# Minibinder design against a bacterial STAS/SEC14 domain-containing protein

A phenylalanine that meets both helices of the starting binder is the landmark of this site on the target, a bacterial STAS/SEC14 domain-containing protein. All structures and effects on binding here are computed, so they are plausible estimates and not measurements.

Target sequence: MGNKAKYKISSSQIDGILEIVLTGEVSKEDVETLQNEIFSIIINTGAEALLVDVREIKGRFGYLETYSRVRHYPADTPRIHTAIVDNAENADFESFHETTAYNAGLSYKWFTDIEKARSWLKDKIK

Starting binder sequence: MTKEERAEEVLRIAAEREAGIVRDINDAQRKHPDMSASSYLSMQMQLVVLEVNTTRAVRRILQ

Co-folded model of the target and the binder:
Amino acid sequence: MGNKAKYKISSSQIDGILEIVLTGEVSKEDVETLQNEIFSIIINTGAEALLVDVREIKGRFGYLETYSRVRHYPADTPRIHTAIVDNAENADFESFHETTAYNAGLSYKWFTDIEKARSWLKDKIK
Amino acid sequence: MTKEERAEEVLRIAAEREAGIVRDINDAQRKHPDMSASSYLSMQMQLVVLEVNTTRAVRRILQ
């Protein structure tokens, strides 16, 4: 089992937006821990607008099965507005992000330009 | 509805929405076995965001 993370999570809050930057290499074994760390940051700050920048994450996992995380939580709340900033080479997945987020009732948008992501979030929190 | 019943309904809907995201991510990986780690993690953020929304809803209902 791995005992040393090779990724970093940086967070800051700018103009009402919580910005989280992920850098380095995430191993398959670290994905759940990473998710839990990000969840905790969001909950503890109380942010209404979230930007997650994944442009500096390196590598590939191969196939990695995704499993349910929800245990028994209910619906109908204000939604955190979320922008993902990712590399243009991943643009083939833009429609995936749009469709999946819409079907799940999320306020969520994918970008390659961090300034456009910030502008979109500022418009949402006005 | 009681607070507990409203909270349970929110949980049921969140689980349904989560199942959709999980299914879609796994399907995308099968179709794109060379997916980058950044793409995978971006998709995983939808699950984190759903969990945040759900947790906030339950806390508001039960307070």

That landmark is target Phe96. The 63-residue binder lays its first helix against it and along the target loop from Tyr63 to Pro74. The second helix meets a broad hydrophobic surface that includes target Leu34, Ile38, Phe39 and Ile84. Each variant mutates the template, the best binder so far, and is compared with it.

Variant 1. The model says Glu18→Arg strengthens the interface with the target. The glutamate rests against target Ser68, Arg69 and Val70 and hydrogen-bonds to their stretch of backbone, whereas the arginine only grazes Tyr67. Binder Glu51 also loses its salt bridge to target Arg69, though binder Val22 and Tyr40 gain packing. The contacts do not readily explain the improvement. Arg18 enters the template.

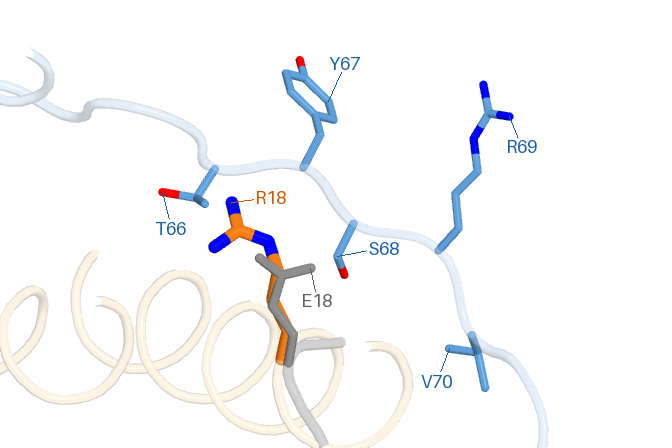
Glu18→Arg, with the old side chain in gray, the new one in orange and target Thr66 through Val70 in blue. The close-ups each come from a single predicted structure, whose polar contacts are dashed; the text counts only contacts that most of the models share.

Variant 2. Bearing Ala28→Glu and Gln46→Phe, the binder is predicted to bind with about the same strength. Glu28 reaches target Phe93 as well as Phe96. Phe46 keeps the glutamine's packing partners but gives up hydrogen bonds to the backbone of target His97 and Ala101, so added packing may offset lost polar contacts. The template stays.

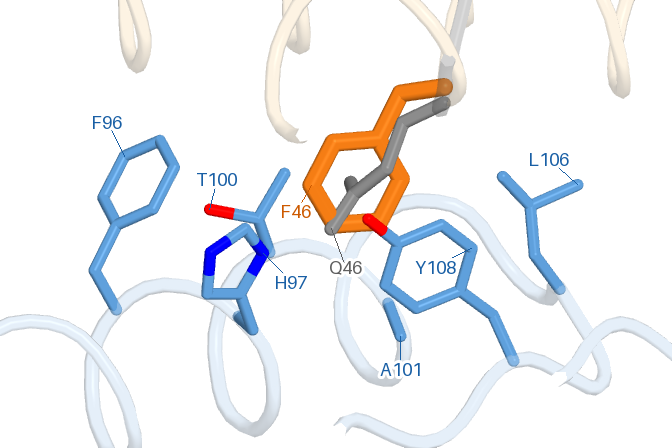
Gln46→Phe among target His97, Thr100, Ala101, Leu106 and Tyr108.

Variant 3. Binding is modelled for Arg18→Tyr with Val49→Ile, which together neither help nor hurt. Position 18 trades a glancing contact with target Tyr67 for packing against Ser68. The larger Ile49 keeps target Thr82 and adds Ile80 and Leu106, with no evident net benefit. Neither mutation is kept.

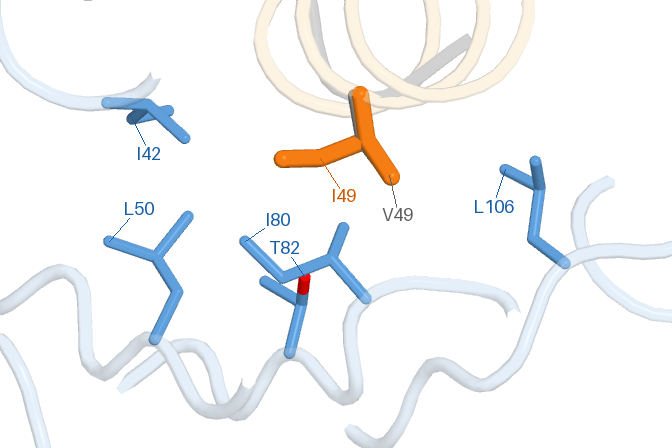
Val49→Ile near target Ile80, Thr82 and Leu106.

Variant 4. According to the model, Arg17→Lys leaves the interface about as strong as before. Both side chains lie against target Ala104, suggesting that either long, positively charged residue serves here. The template retains arginine.

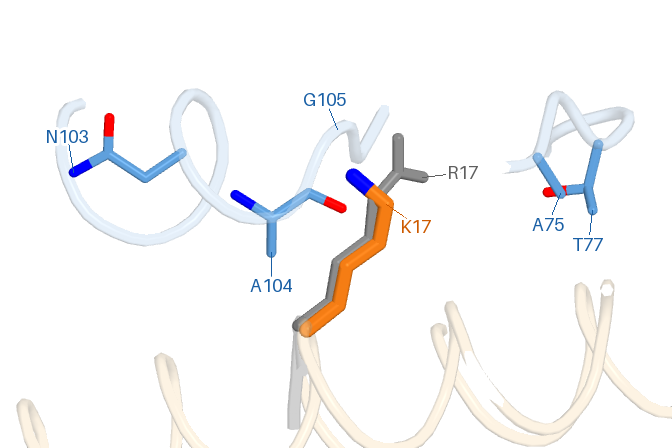
Arg17→Lys near target Asn103, Ala104 and Gly105.

Variant 5. With Ser39→Ala and Glu51→Val, the binder is expected to bind more strongly. Position 39 still touches target Asn90 and Phe93, and position 51 still touches target Phe39. Both mutations put a less polar side chain beside an aromatic ring, and the second removes a charge that no longer has a salt bridge, which may lower the cost of shedding water. Both are carried forward.

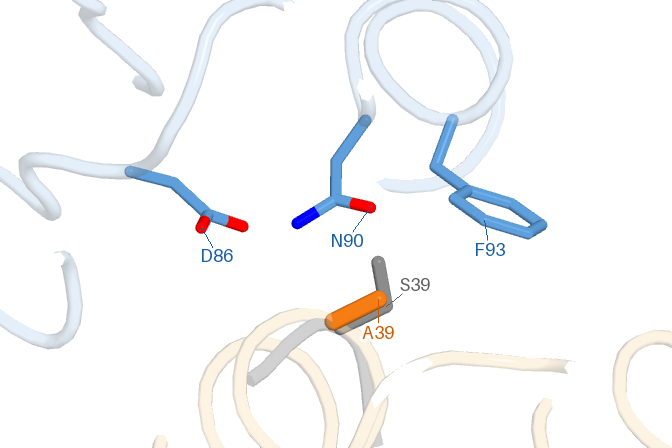
Ser39→Ala beside target Asp86, Asn90 and Phe93.

Variant 6. Binding is computed for Asp24→Asn with Asn53→Arg, and the pair hurts it. Asn24 preserves the aspartate's contacts with target Phe96 and Thr100. Arg53 abandons packing against target Arg79 and a hydrogen bond to the Ile80 backbone, bonding to the Gly105 backbone instead. The short amide may fit this loop better, although its effect is not isolated. Both mutations are dropped.

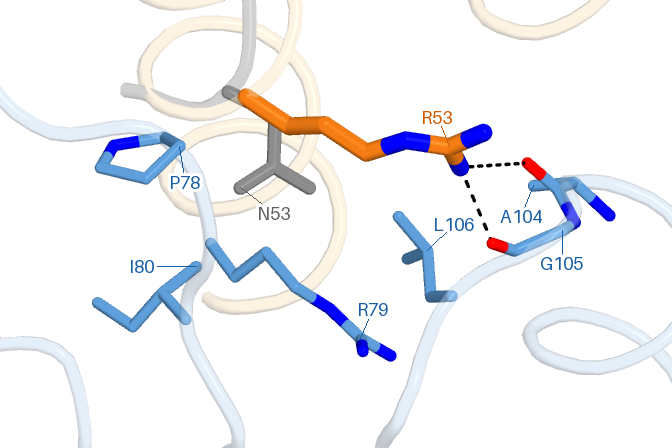
Asn53→Arg with target Arg79, Ile80 and Gly105.

Variant 7. The model says Asp24→Ser with Tyr40→Asp weakens the interface. Ser24 lacks the hydrogen bond to target Thr100. Asp40 keeps target Phe61 but loses Val31, and nearby binder hydrogen bonds to target Gly59 and Arg60 disappear. Replacing a ring with a charge among hydrophobic neighbours plausibly contributes. The template is unchanged.

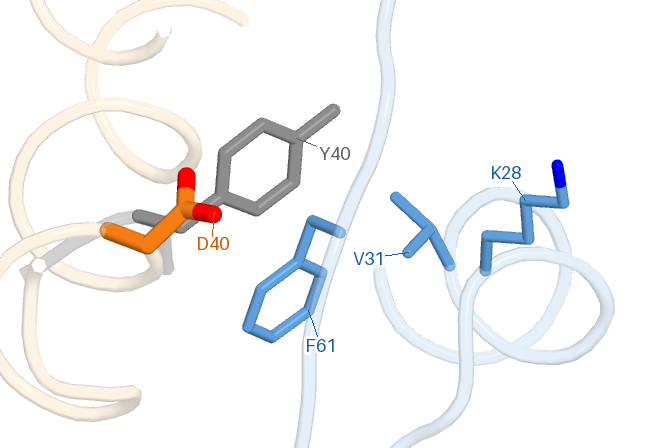
Tyr40→Asp with target Lys28, Val31 and Phe61.

Variant 8. Carrying Lys31→Arg, the binder has essentially unchanged predicted affinity. Neither side chain makes lasting contact with the target, and the charge is conserved. Lys31 stays.

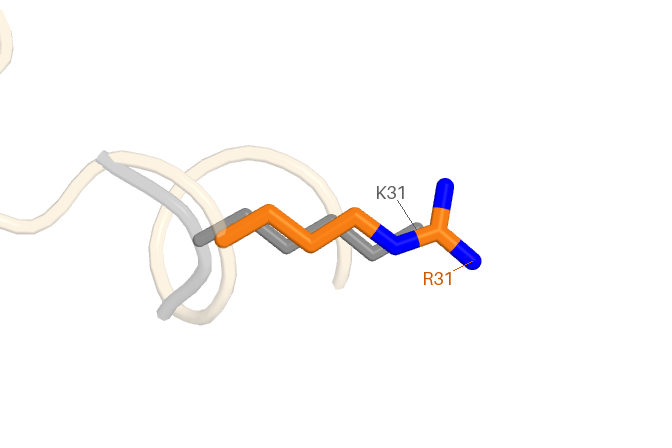
Lys31→Arg, with no target residue near enough to draw.

Variant 9. Binding is modelled for Met43→Phe with Met45→His, which hurt it severely. Position 43 shifts from target Phe93 and Phe96 to Phe96, His97 and Thr100. Met45 reaches target Ile38, Val52 and Ile84, but the histidine retains only Val52. A rigid, polar ring probably suits this aliphatic pocket poorly, though Phe43 may share the blame. Both methionines remain.

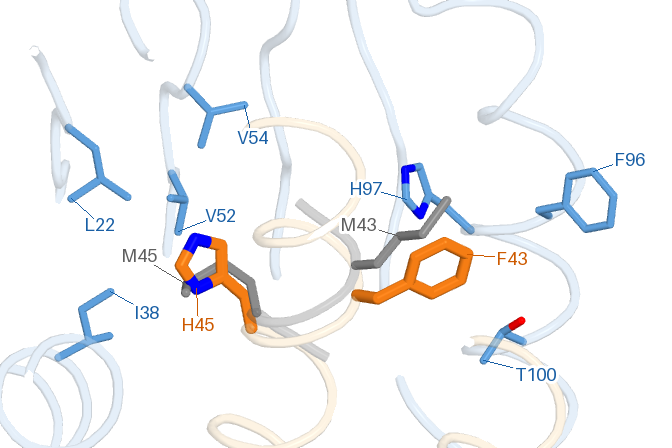
Met45→His and Met43→Phe with target Ile38, Val52, Phe96, His97 and Thr100.

Variant 10. In the model, Gln46→Leu with Val51→Arg strengthens the interface. Leu46 gives up hydrogen bonds to target His97 and Ala101 and contact with Leu106, but gains Phe96 while keeping Thr100, Ala101 and Tyr108 as packing partners. Arg51 stays against target Phe39 and adds a hydrogen bond to Asn36. The gain could come from leucine's fit among aromatic rings, arginine's long stem and polar tip, or both. The two join the template.

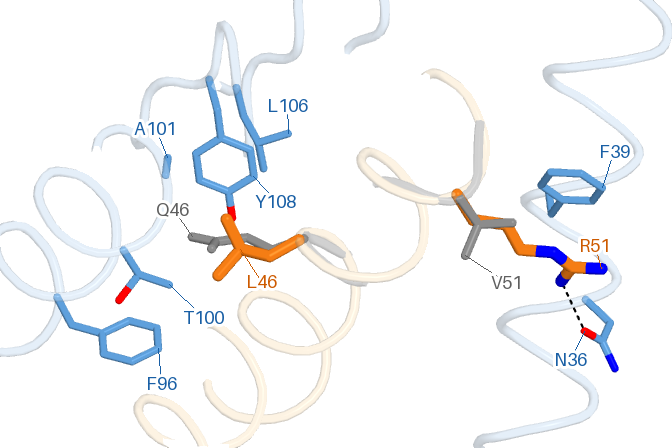
Gln46→Leu and Val51→Arg with target Asn36, Phe39, Phe96, Thr100 and Tyr108.

Variant 11. Bearing Glu16→Asp and Leu41→Gln, the binder is predicted to bind less strongly. Position 16 loses only a faint contact with target Arg71. Leu41 sits among target Val26, Leu34 and Ile57, and the glutamine loses Val26. An amide in this hydrophobic cluster seems the likelier cause. Neither mutation is kept.

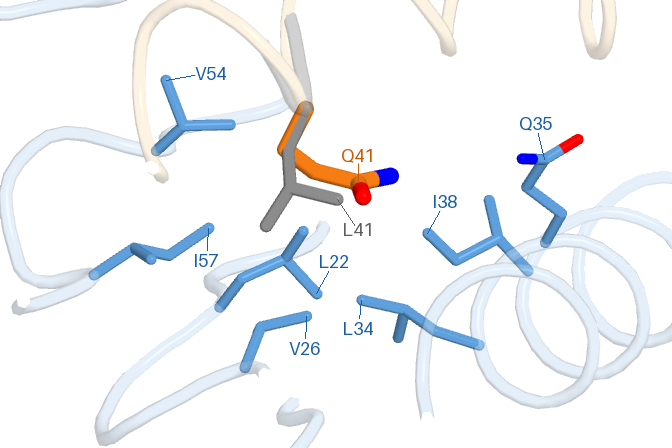
Leu41→Gln among target Val26, Leu34 and Ile57.

Variant 12. Binding is computed for Ala57→Phe, which hurts it. The alanine touches only target Thr77, while the ring also reaches Pro74, Asp76 and Pro78. The added contacts do not explain the loss, though the bulk may disturb how this target loop sits against the binder. Ala57 stays.

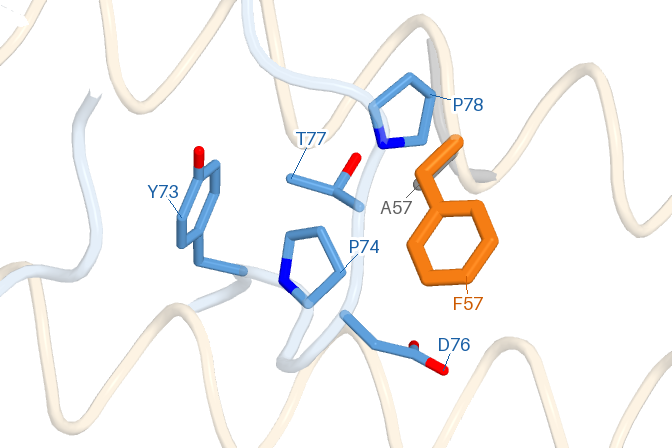
Ala57→Phe beside target Pro74, Asp76, Thr77 and Pro78.

Variant 13. The model finds a weaker interface for Asn26→Arg with Leu47→Thr. Asn26 hydrogen-bonds to target Glu65 and the Thr66 backbone, whereas the arginine merely brushes Thr66. Thr47 turns a marginal contact with target Gln35 into a hydrogen bond, which apparently does not compensate. The template stands.

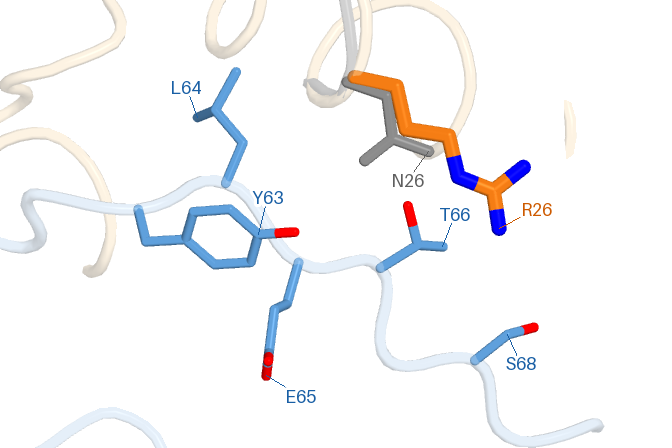
Asn26→Arg near target Tyr63, Glu65 and Thr66.

Variant 14. With Asn26→Asp, the binder is expected to bind far less strongly. The aspartate still touches target Thr66 but loses both of the asparagine's hydrogen bonds, and binder Gln29 and Arg30 lose theirs to target Leu64 and Tyr63. Since size hardly changes, the likely causes are the missing amide donor and a negative charge near target Glu65. Asn26 is retained.

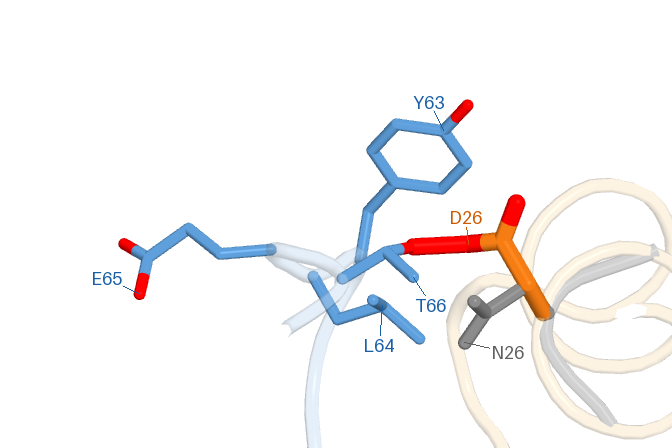
Asn26→Asp beside target Tyr63 through Thr66.

Variant 15. Binding is modelled for Arg12→Glu with Val22→Lys, and it suffers greatly. Position 12, previously out of contact, gains a salt bridge to target Arg71. Lys22 loses all the valine's packing against target Thr66, Tyr67 and Ser68, and the hydrogen bonds from binder Asn26 vanish too. This suggests that the first helix loosens its hold on the loop. Both mutations are discarded.

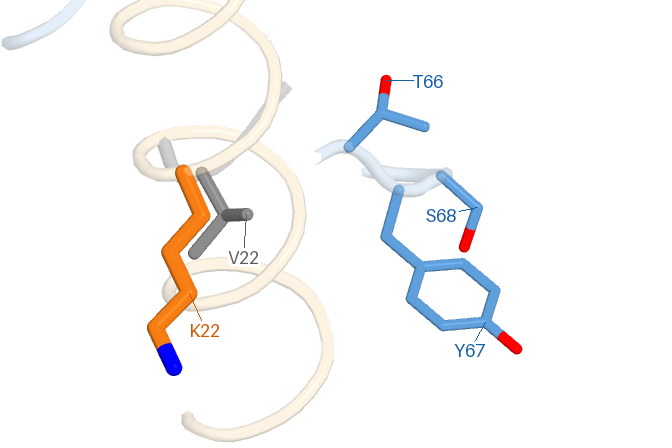
Val22→Lys with target Thr66, Tyr67 and Ser68.

Variant 16. The model says Ile13→Tyr leaves interface strength about the same. Contact moves from target Pro74 to Ala75, and binder Arg17 gains a hydrogen bond to the backbone of target Asn103, in what seems an even trade. Ile13 stays.

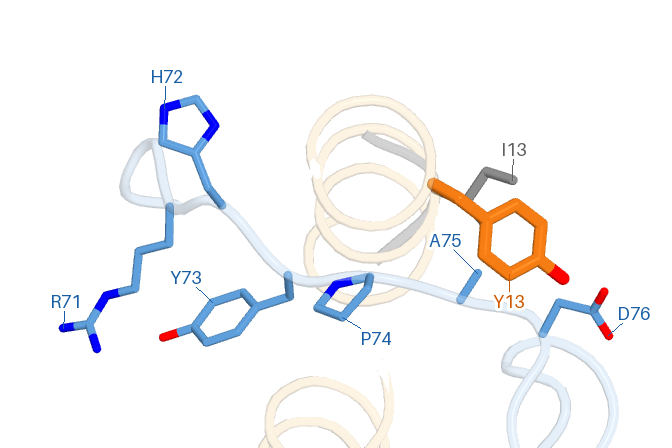
Ile13→Tyr near target Tyr73, Pro74 and Ala75.

Variant 17. Bearing Glu9→Arg and Ala39→Ser, the binder is predicted to bind about as strongly as the template. Position 9 makes no persistent contact either way, and Ser39 touches target Asn90 and Phe93 just as the alanine does. This reversal hints that variant 5 owes more to replacing Glu51, though no variant isolates that mutation. The template is unchanged.

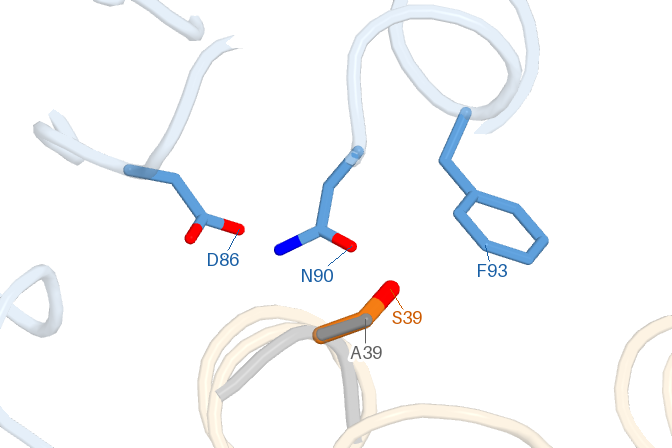
Ala39→Ser beside target Asp86, Asn90 and Phe93.

The best design overall is variant 10, which differs from the start by Glu18→Arg, Ser39→Ala, Gln46→Leu and Glu51→Arg. It is predicted to bind far better than the starting binder, and its interface is modelled with confidence.

Final binder sequence: MTKEERAEEVLRIAAERRAGIVRDINDAQRKHPDMSASAYLSMQMLLVVLRVNTTRAVRRILQ

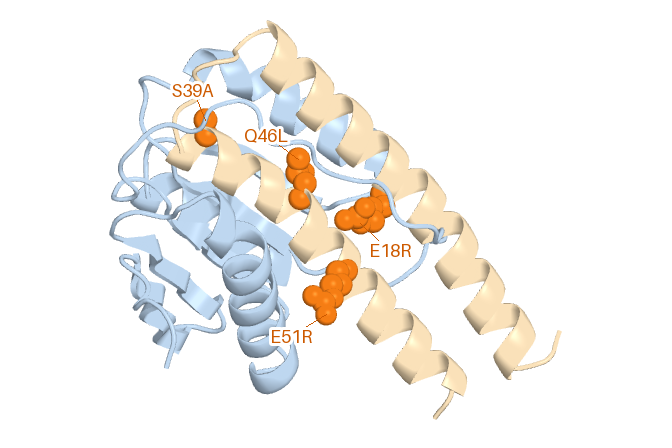
The final complex, with the target in pale blue, the binder in pale orange and the side chains that differ from the start as orange spheres.

Against this target, the predictions favor a hydrophobic face on the binder's second helix. Leu41 and Met45 fill the target's aliphatic patches, Tyr40 meets target Val31 and Phe61, and Met43 and Leu46 lie against target Phe96. At binder position 51, the favored design has an arginine that spans target Phe39 and Asn36. Most of this evidence comes from paired mutations, so individual contributions remain inferences.

Along the target's loops, the predictions favor compact binder residues: most clearly the amide of Asn26 and the small Ala57, and probably Val22 and Asn53. They prefer arginine to glutamate at binder position 18 and tolerate the mutations tried at 13, 17, 31 and 39. They argue against aspartate at 26 and bulk at 57 and, less directly, against long charged side chains at 22, 26 or 53 and charged or more polar replacements at 40, 41 and 45.